Researcher: The target is a bacterial MIP18 family-like domain-containing protein.

Target sequence: MNTPKKKIQEIKNQLKQVLDPELKVNIVDLGLVYNIAYDLAQRKVHIQMTLTTIGCPLGPMIEKEVKEKLKDIEGIKEIEVELVWEPAWNQNMITEEGKQQLKFGW

Starting antibody Fv, numbered sequentially along each chain: VH: EVQLVESGGGLVQPGGSLRLSCAASGFTFNDYVITWVRQAPGKGLEWIGYIRYDLGTIYYASWAKSRSTISRDTSKNTVYLQMGSLRAEDMAVYYCARSPGSSIHPFDAWGQGTTVTVSS VL: AIRMTQSPSSFSASTGDRVTITCQASESILDFLSWYQQKPGKAPKLLIYYTDKLASGVPSRFSGSGSGTDFTLTISSLQPEDFATYYCAQLILGQSFYWVFGGGTKVEIK

A model of the two together, with the target as the first chain:
């Protein structure tokens, strides 16, 4: 039996495999994932996230990759990705690991 | 032997347009971001815009967006800059430059530039 | 929009001088700032990337430092080939992505 907290960490680890195709850094370390919620009873994941720019044509690609990376996690029946624009993303939201990945991915 | 070669500069009239080319030599653009930068006589460097060659995503300077188009021809390993409604302040040397892998990375190679002169 | 101010805009120096050029951003930026050298009639050449890393083939007399809003290029002992104009630059990430260049610093022979 997985607790919600353990499941959320598993989900977060899988999201670190989803890259922003412009910057080639994962969406978690870019600070694009604002919230991860898991409903144990409904086996439902809710991802609240943003994109680096409003109206980015890469949004559907990123959403597809999020769903693809999470679909095989045990205990998940439904995945919802909610794009939000508040707070507006800025470069100060990039984690220290994200900054390192930007440097070493080159 | 990495080179970028700009071409298409010359004399244009006010209100006219330009179409510049940036061709790669010694590498392919596939894993690069290609940026256009200009420099008016005696002035500093001014960013125009870039194209991420693999995705085709394009970003422009706010002043350039309304009258500029950056594009690519994958069959020719070439990037283009078109700009209309030319004015005297558009007289400059136009450079292309590359960034490897991502737009955040520095310009590690520059072309020699092509000169655009706007007649009065 | 974030602006970069280079100081000084120009100055005269002698061979052997220690030269310091500053780049100040109007808001805090990432430490991905690059420095370029440009000689008259030539394209710019990358000197420093990621604030403090030397590009390939660049002499060790060049160094970079800084963080936040304040960045510095230093030439520890100026050589004849170092008389040129120097530019800082960085991509700014936000609602739109854009490059900002500093206005340049011209190093002239005294």
């Amino acid at each position: 039996m997985n607790t919600p907290k353990k499941k959320i960490q598993e989900i977060k680890n899988q999201l670190k495999q989803v890259l922003d195709p412009e910057l080639k850094v994962n969406i978690v370390d870019l600070g694009l994932v604002y919230n991860i919620a898991y409903d144990l009873a409904q086996r439902k994941v809710h991802i609240q996230m943003t994109l680096t720019t409003i109206g980015c044509p890469l949004g559907p690609m990123i959403e597809k990759e999020v769903k693809e990376k999470l679909k095989d996690i045990e205990g998940i029946k439904e995945i919802e990705v909610e794009l939000v624009w508040e707070p507006a993303w800025n470069q100060n939201m990039i984690t220290e690991e994200g900054k390192q990945q930007l440097k070493f991915g080159w | 032997e990495v080179q970028l070669v700009e071409s298409g500069g010359g004399l244009v009239q006010p209100g006219g347009s330009l179409r510049l080319s940036c061709a790669a030599s010694g590498f392919t653009f596939n894993d690069y971001v290609i940026t256009w930068v200009r420099q008016a006589p005696g002035k500093g460097l001014e960013w125009i815009g870039y194209i991420r060659y693999d995705l085709g995503t394009i970003y422009y300077a706010s002043w350039a967006k309304s009258r500029s188009t950056i594009s690519r021809d994958t069959s020719k390993n070439t990037v283009y800059l078109q700009m209309g409604s030319l004015r005297a302040e558009d007289m400059a040397v136009y450079y292309c430059a590359r960034s490897p892998g991502s737009s955040i990375h520095p310009f590690d190679a520059w072309g020699q530039g092509t000169t655009v002169t706007v007649s009065s | 929009a974030i602006r970069m101010t280079q100081s000084p805009s120009s100055f005269s120096a002698s061979t052997g001088d220690r030269v310091t050029i500053t780049c100040q951003a109007s808001e805090s930026i990432l430490d991905f700032l690059s420095w370029y050298q440009q000689k008259p009639g030539k394209a710019p050449k990358l000197l420093i990337y990621y604030t403090d890393k030397l590009a390939s083939g660049v002499p060790s007399r060049f160094s970079g430092s800084g963080s936040g809003t304040d960045f510095t290029l230093t030439i520890s002992s100026l050589q004849p080939e170092d008389f040129a104009t120097y530019y800082c630059a960085q991509l700014i990430l936000g609602q739109s992505f854009y490059w900002v260049f500093g206005g340049g610093t011209k190093v002239e022979i005294k």

Modeller: All structures here are predictions, and every outcome is computed from their interfaces rather than measured.

Researcher: The first round pairs heavy-chain H:Y59→F with light-chain L:L30→A. Writing target residues without a prefix, what do the originals touch?

Modeller: H:Y59 grazes E22 and T53, while L:L30, in CDR-L1, rests against Q91 and K99. The modelled interface deteriorates, so the start remains our reference. Phenylalanine keeps the faint contacts, but alanine hardly reaches Q91 and loses K99, probably the greater cost.

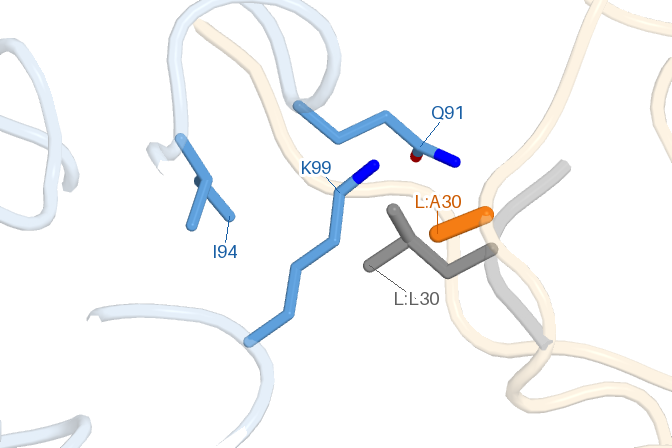
L:L30→A near Q91, I94 and K99, with the old side chain gray, the new one orange and target residues blue. In every panel, a dashed line is a polar contact in that particular model; only those that persist from model to model count as bonds in the text.

Researcher: What about L:L30→F with L:I92→R?

Modeller: L:I92, in CDR-L3, only brushes Q91, which the leucine also touches. The modelled interface deteriorates sharply. Phenylalanine adds I94 and arginine leans on Q91, but L:Y50 loses its hydrogen bond to the K103 backbone. The extra bulk may disturb the neighbouring fit.

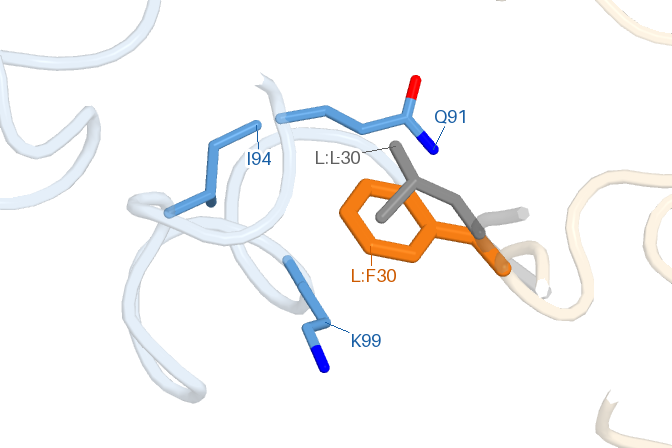
L:L30→F beside Q91, I94 and K99.

Researcher: And L:L30→R with L:Y49→R?

Modeller: These replace the leucine against Q91 and K99 and a framework tyrosine against W106. Again there is a large deterioration. L:R49 still meets W106, and L:R30 bonds to E96 and the I94 backbone, but brings positive charge close to K99. The pose shifts, costing L:Y50 its K103 bond and CDR-L3 its contacts with L23, which probably outweighs the gains.

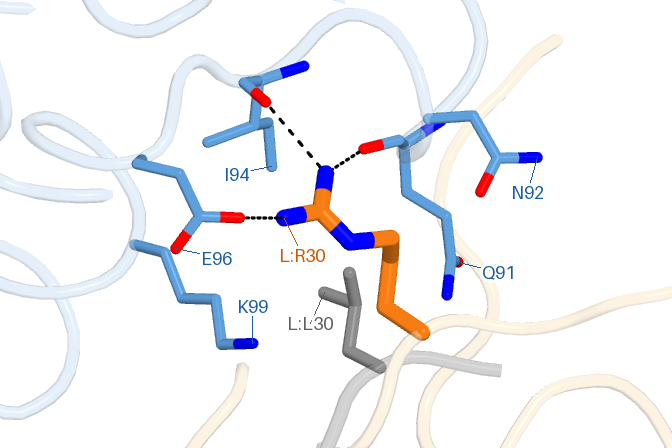
L:L30→R among Q91, N92, I94, E96 and K99.

Researcher: Next come H:G101→N, L:Y50→H and L:L93→D.

Modeller: H:G101 hydrogen-bonds to K24 through its backbone. L:Y50 lies against K103 and W106 besides bonding to the K103 backbone, and L:L93 nestles against L23 and W89, with a backbone bond to Q91. The modelled interface deteriorates severely, and the antibody cannot be placed reliably. Aspartate beside those hydrophobic residues is a plausible cause, though any of the edits could contribute.

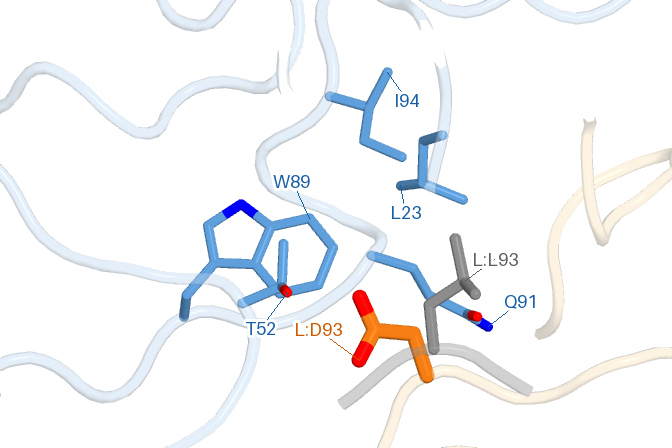
L:L93→D, laid onto the reference pose, near L23, T52, W89, Q91 and I94.

Researcher: How do H:S102→G and L:L30→V fare?

Modeller: H:S102, in CDR-H3, skims E22 and L23, and L:L30 spans Q91 and K99. This pair makes the modelled interface deteriorate. Glycine only grazes E22, while valine keeps Q91 but misses K99. Like alanine, it may be too short.

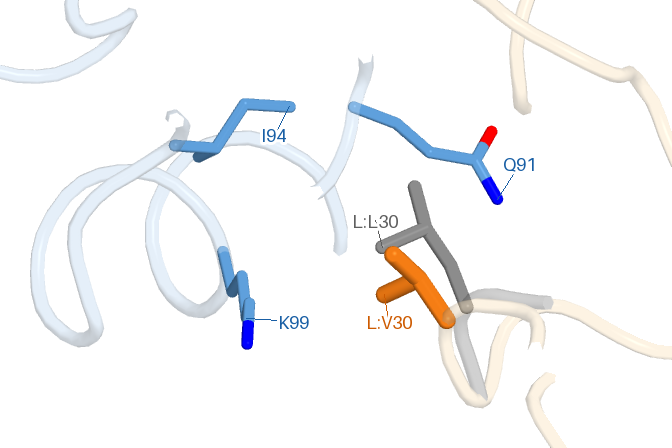
L:L30→V with Q91, I94 and K99.

Researcher: What happens with H:P100→G and H:H105→L?

Modeller: Both originals sit in CDR-H3 against W106. The modelled interface is essentially unchanged, so the reference stays. Glycine has no lasting contact, leucine just reaches L102, and L:L93 loses its Q91 bond. New contacts from H:Y50 to E22 and H:S102 to L23 may compensate.

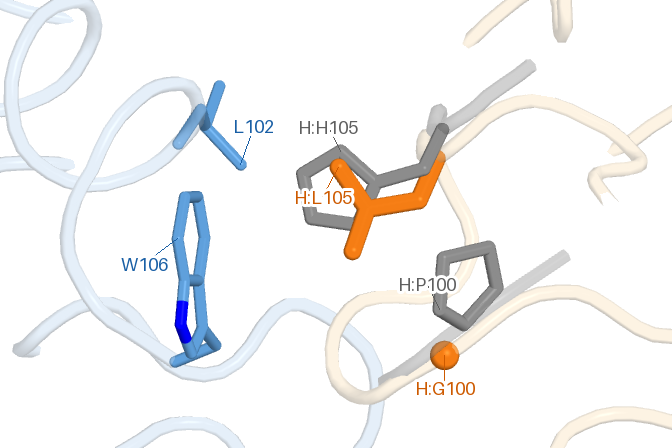
H:H105→L and H:P100→G near L102 and W106.

Researcher: Now H:R52→T, H:Y59→L and L:S28→W.

Modeller: H:R52, in CDR-H2, lies along E22 and bonds to the P21 backbone, although near the like-charged K24. H:Y59 grazes E22 and T53, and L:S28 grazes Q91. The modelled interface deteriorates. Threonine scarcely meets E22, leucine loses touch, and tryptophan stays peripheral. H:T57 also loses its E22 bond, so a looser hold on that glutamate is the likely explanation.

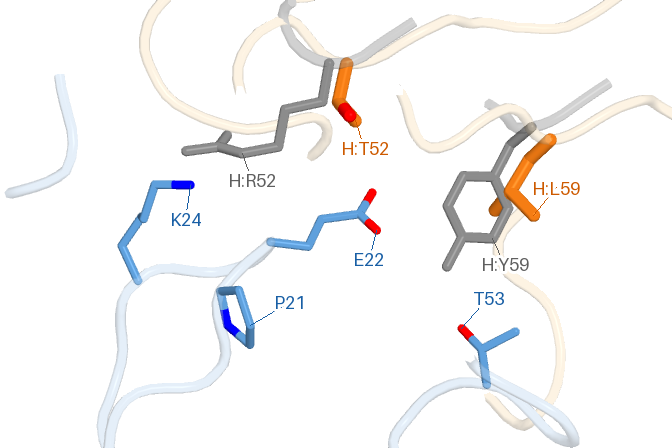
H:R52→T and H:Y59→L around P21, E22, K24 and T53.

Researcher: What of H:S102→D with L:D31→T?

Modeller: The serine lightly contacts E22 and L23, and L:D31 forms a salt bridge with K103. Here the modelled interface deteriorates drastically, leaving no trustworthy pose. Putting an acid near E22 while removing one from K103 could hurt at both places.

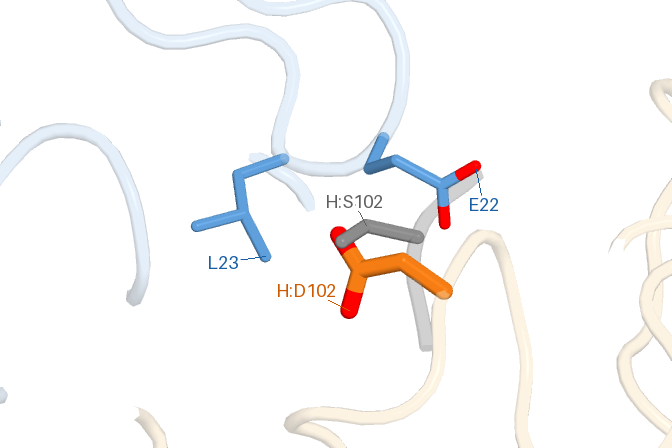
H:S102→D beside E22 and L23.

Researcher: Take H:D54→S, L:F32→Y and L:Y49→K.

Modeller: H:D54 is at the edge of K24, L:F32 presses against L102 and K103, and L:Y49 against W106. The modelled interface holds about level, and nothing carries forward. Serine makes no stable contact, lysine retains W106, and tyrosine adds a hydrogen bond to the K99 backbone. H:R52 gains a salt bridge with E22, but L:D31 loses its own with K103, so gains and losses seem to cancel.

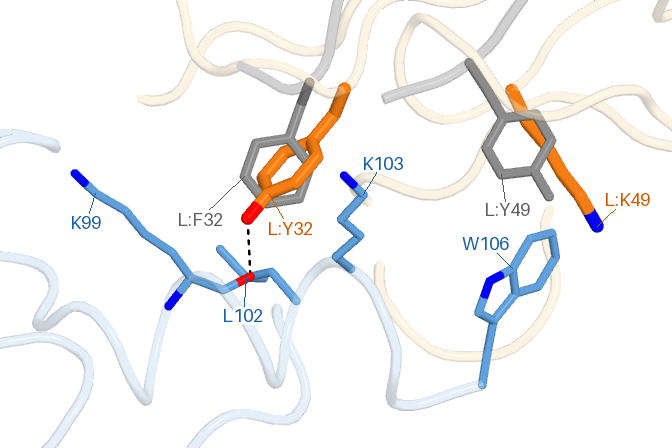
L:F32→Y and L:Y49→K near K99, L102, K103 and W106.

Researcher: And H:R52→E with L:Q95→Y?

Modeller: The arginine holds P21 and E22, while L:Q95, in CDR-L3, touches A88. The result is a deterioration. Tyrosine fits extensively among L51, T52, I54, W85, A88 and W89, with hydrogen bonds including one to T50. But glutamate makes no persistent contact, H:Y50 loses its E22 bond and L:Y50 its K103 bond. As with threonine, losing the arginine's hold may be the problem, so the tyrosine's own value remains open.

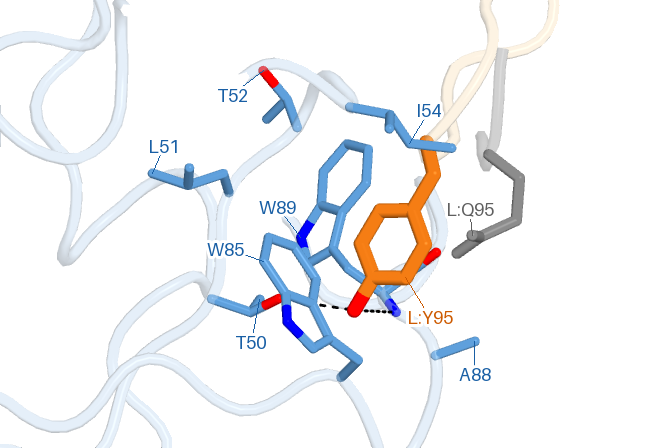
L:Q95→Y among T50, L51, T52, I54, W85, A88 and W89.

Researcher: What about H:Y59→H with H:H105→L?

Modeller: The tyrosine skims E22 and T53, and the histidine lies against W106. The modelled interface improves, making this the reference. H:H59 only brushes E22, while H:L105 keeps W106, a natural partner for leucine. Elsewhere H:Y50 settles against E22, H:D54 forms a salt bridge with K24, and H:S102 bonds to the L23 backbone. The benefit may be indirect, and neither edit is isolated.

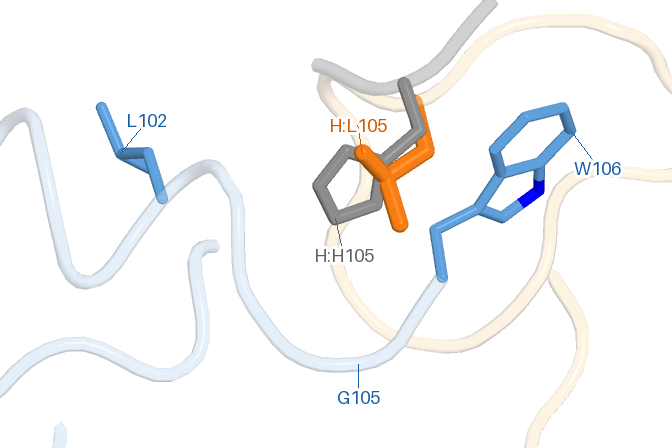
H:H105→L near L102, G105 and W106.

Researcher: On that reference, what do H:L55→V and L:L30→K do?

Modeller: H:L55, in CDR-H2, covers P21, and L:L30 now rests on Q91. The modelled interface deteriorates markedly. Valine trades P21 for L58, and lysine keeps Q91 while bonding to the I94 backbone. H:Y50 and H:S103 lose contacts with E22, suggesting that the heavy chain sits less well around it.

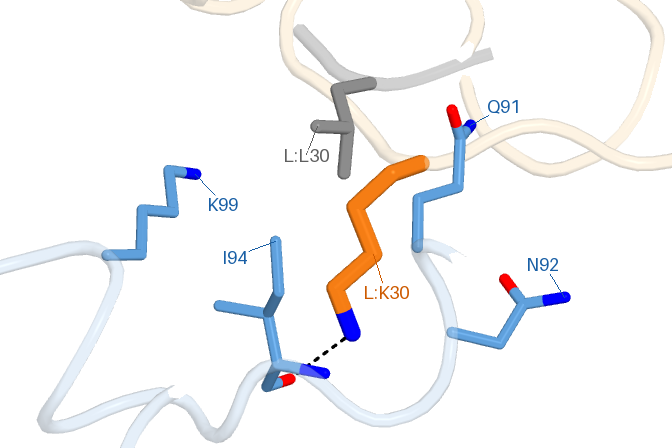
L:L30→K near Q91, N92, I94 and K99.

Researcher: Consider H:S102→G, H:S103→G and H:P106→Y, all in CDR-H3.

Modeller: H:S102 touches L23 and K24 and bonds to the L23 backbone. H:S103 hydrogen-bonds to the side chain and backbone of E22, and H:P106 meets W106. The modelled interface improves, and all three edits join the reference. Their own contacts don't explain it, since the glycines only graze the target and tyrosine has no regular partner. A more flexible loop may let others settle: H:H59 now bonds to E22, H:L55 leans on it, and H:L105 reaches L102. H:S102→G accompanied a deterioration earlier, so context may matter.

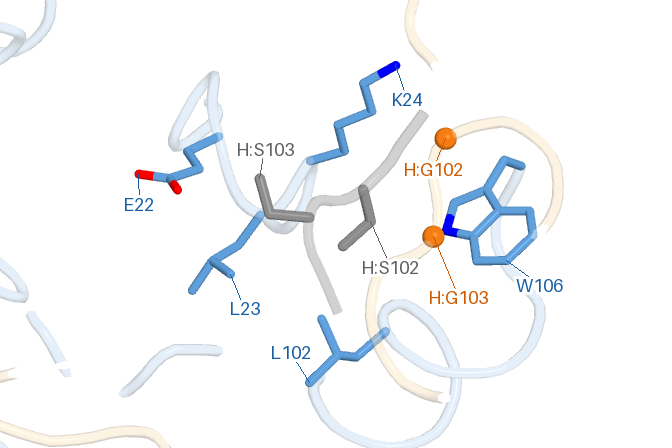
H:S102→G and H:S103→G near E22, L23, K24, L102 and W106.

Researcher: Then H:Y50→K with H:G103→W?

Modeller: H:Y50, in CDR-H2, hydrogen-bonds to E22, and H:G103 brushes W106. The modelled interface deteriorates substantially. Lysine forms a salt bridge with E22 and tryptophan presses against E22 and L23. However, H:D31 loses its salt bridge with K24, and H:R52 its bond to the E22 backbone. Crowding around this target loop is a possible reason.

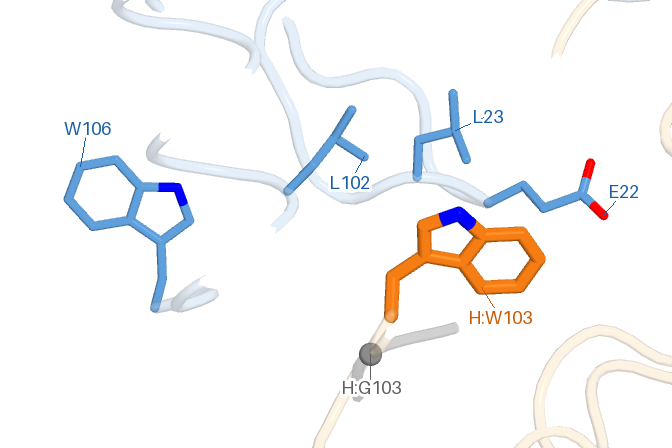
H:G103→W near E22, L23, L102 and W106.

Researcher: And L:F32→T with L:F97→H?

Modeller: L:F32 lies against K99, L102 and K103, and L:F97, in CDR-L3, against L23 and T52. With these the modelled interface improves, and both are kept. Threonine retains only K103, while histidine hydrogen-bonds to T52 and touches T53. L:L93 regains L23, though H:Y50 loses its E22 bond. A polar ring plausibly suits the target's threonines, but the two edits share the credit.

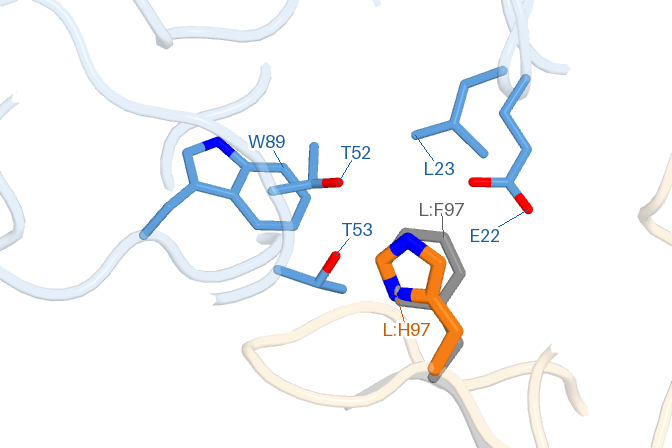
L:F97→H beside E22, L23, T52, T53 and W89.

Researcher: Which design is best overall?

Modeller: This latest reference, whose modelled interface is confident and greatly improved over the start. It carries H:Y59→H, H:S102→G, H:S103→G, H:H105→L, H:P106→Y, L:F32→T and L:F97→H.

Final sequence: VH: EVQLVESGGGLVQPGGSLRLSCAASGFTFNDYVITWVRQAPGKGLEWIGYIRYDLGTIHYASWAKSRSTISRDTSKNTVYLQMGSLRAEDMAVYYCARSPGGGILYFDAWGQGTTVTVSS VL: AIRMTQSPSSFSASTGDRVTITCQASESILDTLSWYQQKPGKAPKLLIYYTDKLASGVPSRFSGSGSGTDFTLTISSLQPEDFATYYCAQLILGQSHYWVFGGGTKVEIK

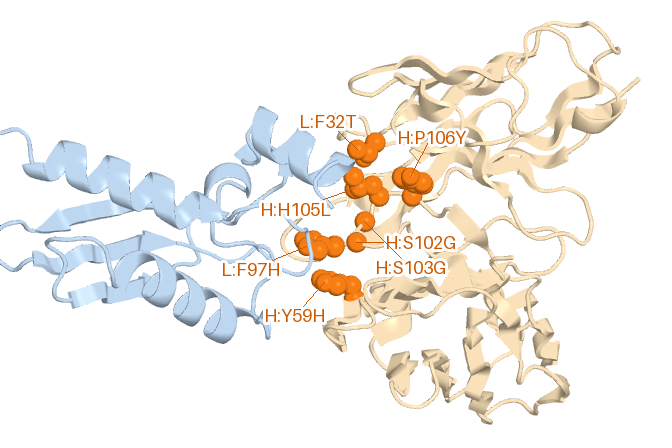
The final complex, with the target pale blue, the binder pale orange and side chains that differ from the start as orange spheres.

Researcher: So what does this target want from a binder?

Modeller: The predictions favor surrounding E22 with hydrogen-bonding side chains, namely H:R52, H:T57 and H:H59, with H:L55 covering P21. They favor acids opposite the lysines, H:D31 at K24 and L:D31 at K103, and tyrosine at L:50 for the K103 backbone. Leucines suit the nonpolar surfaces: L:L93 against L23 and W89, H:L105 against L102, and L:L30 against Q91 and the stem of K99. H:P100 meets W106, L:H97 offers T52 a polar partner, and small residues are favored at H:102 and H:103.

Every variant replacing L:L30 or H:R52 fares worse, and the predictions also argue against acids at H:102 or L:93 and bulk at H:103. Since edits always come in groups, these preferences are inferences. A new contact is a poor guide when established ones around E22 and K103 are lost with it.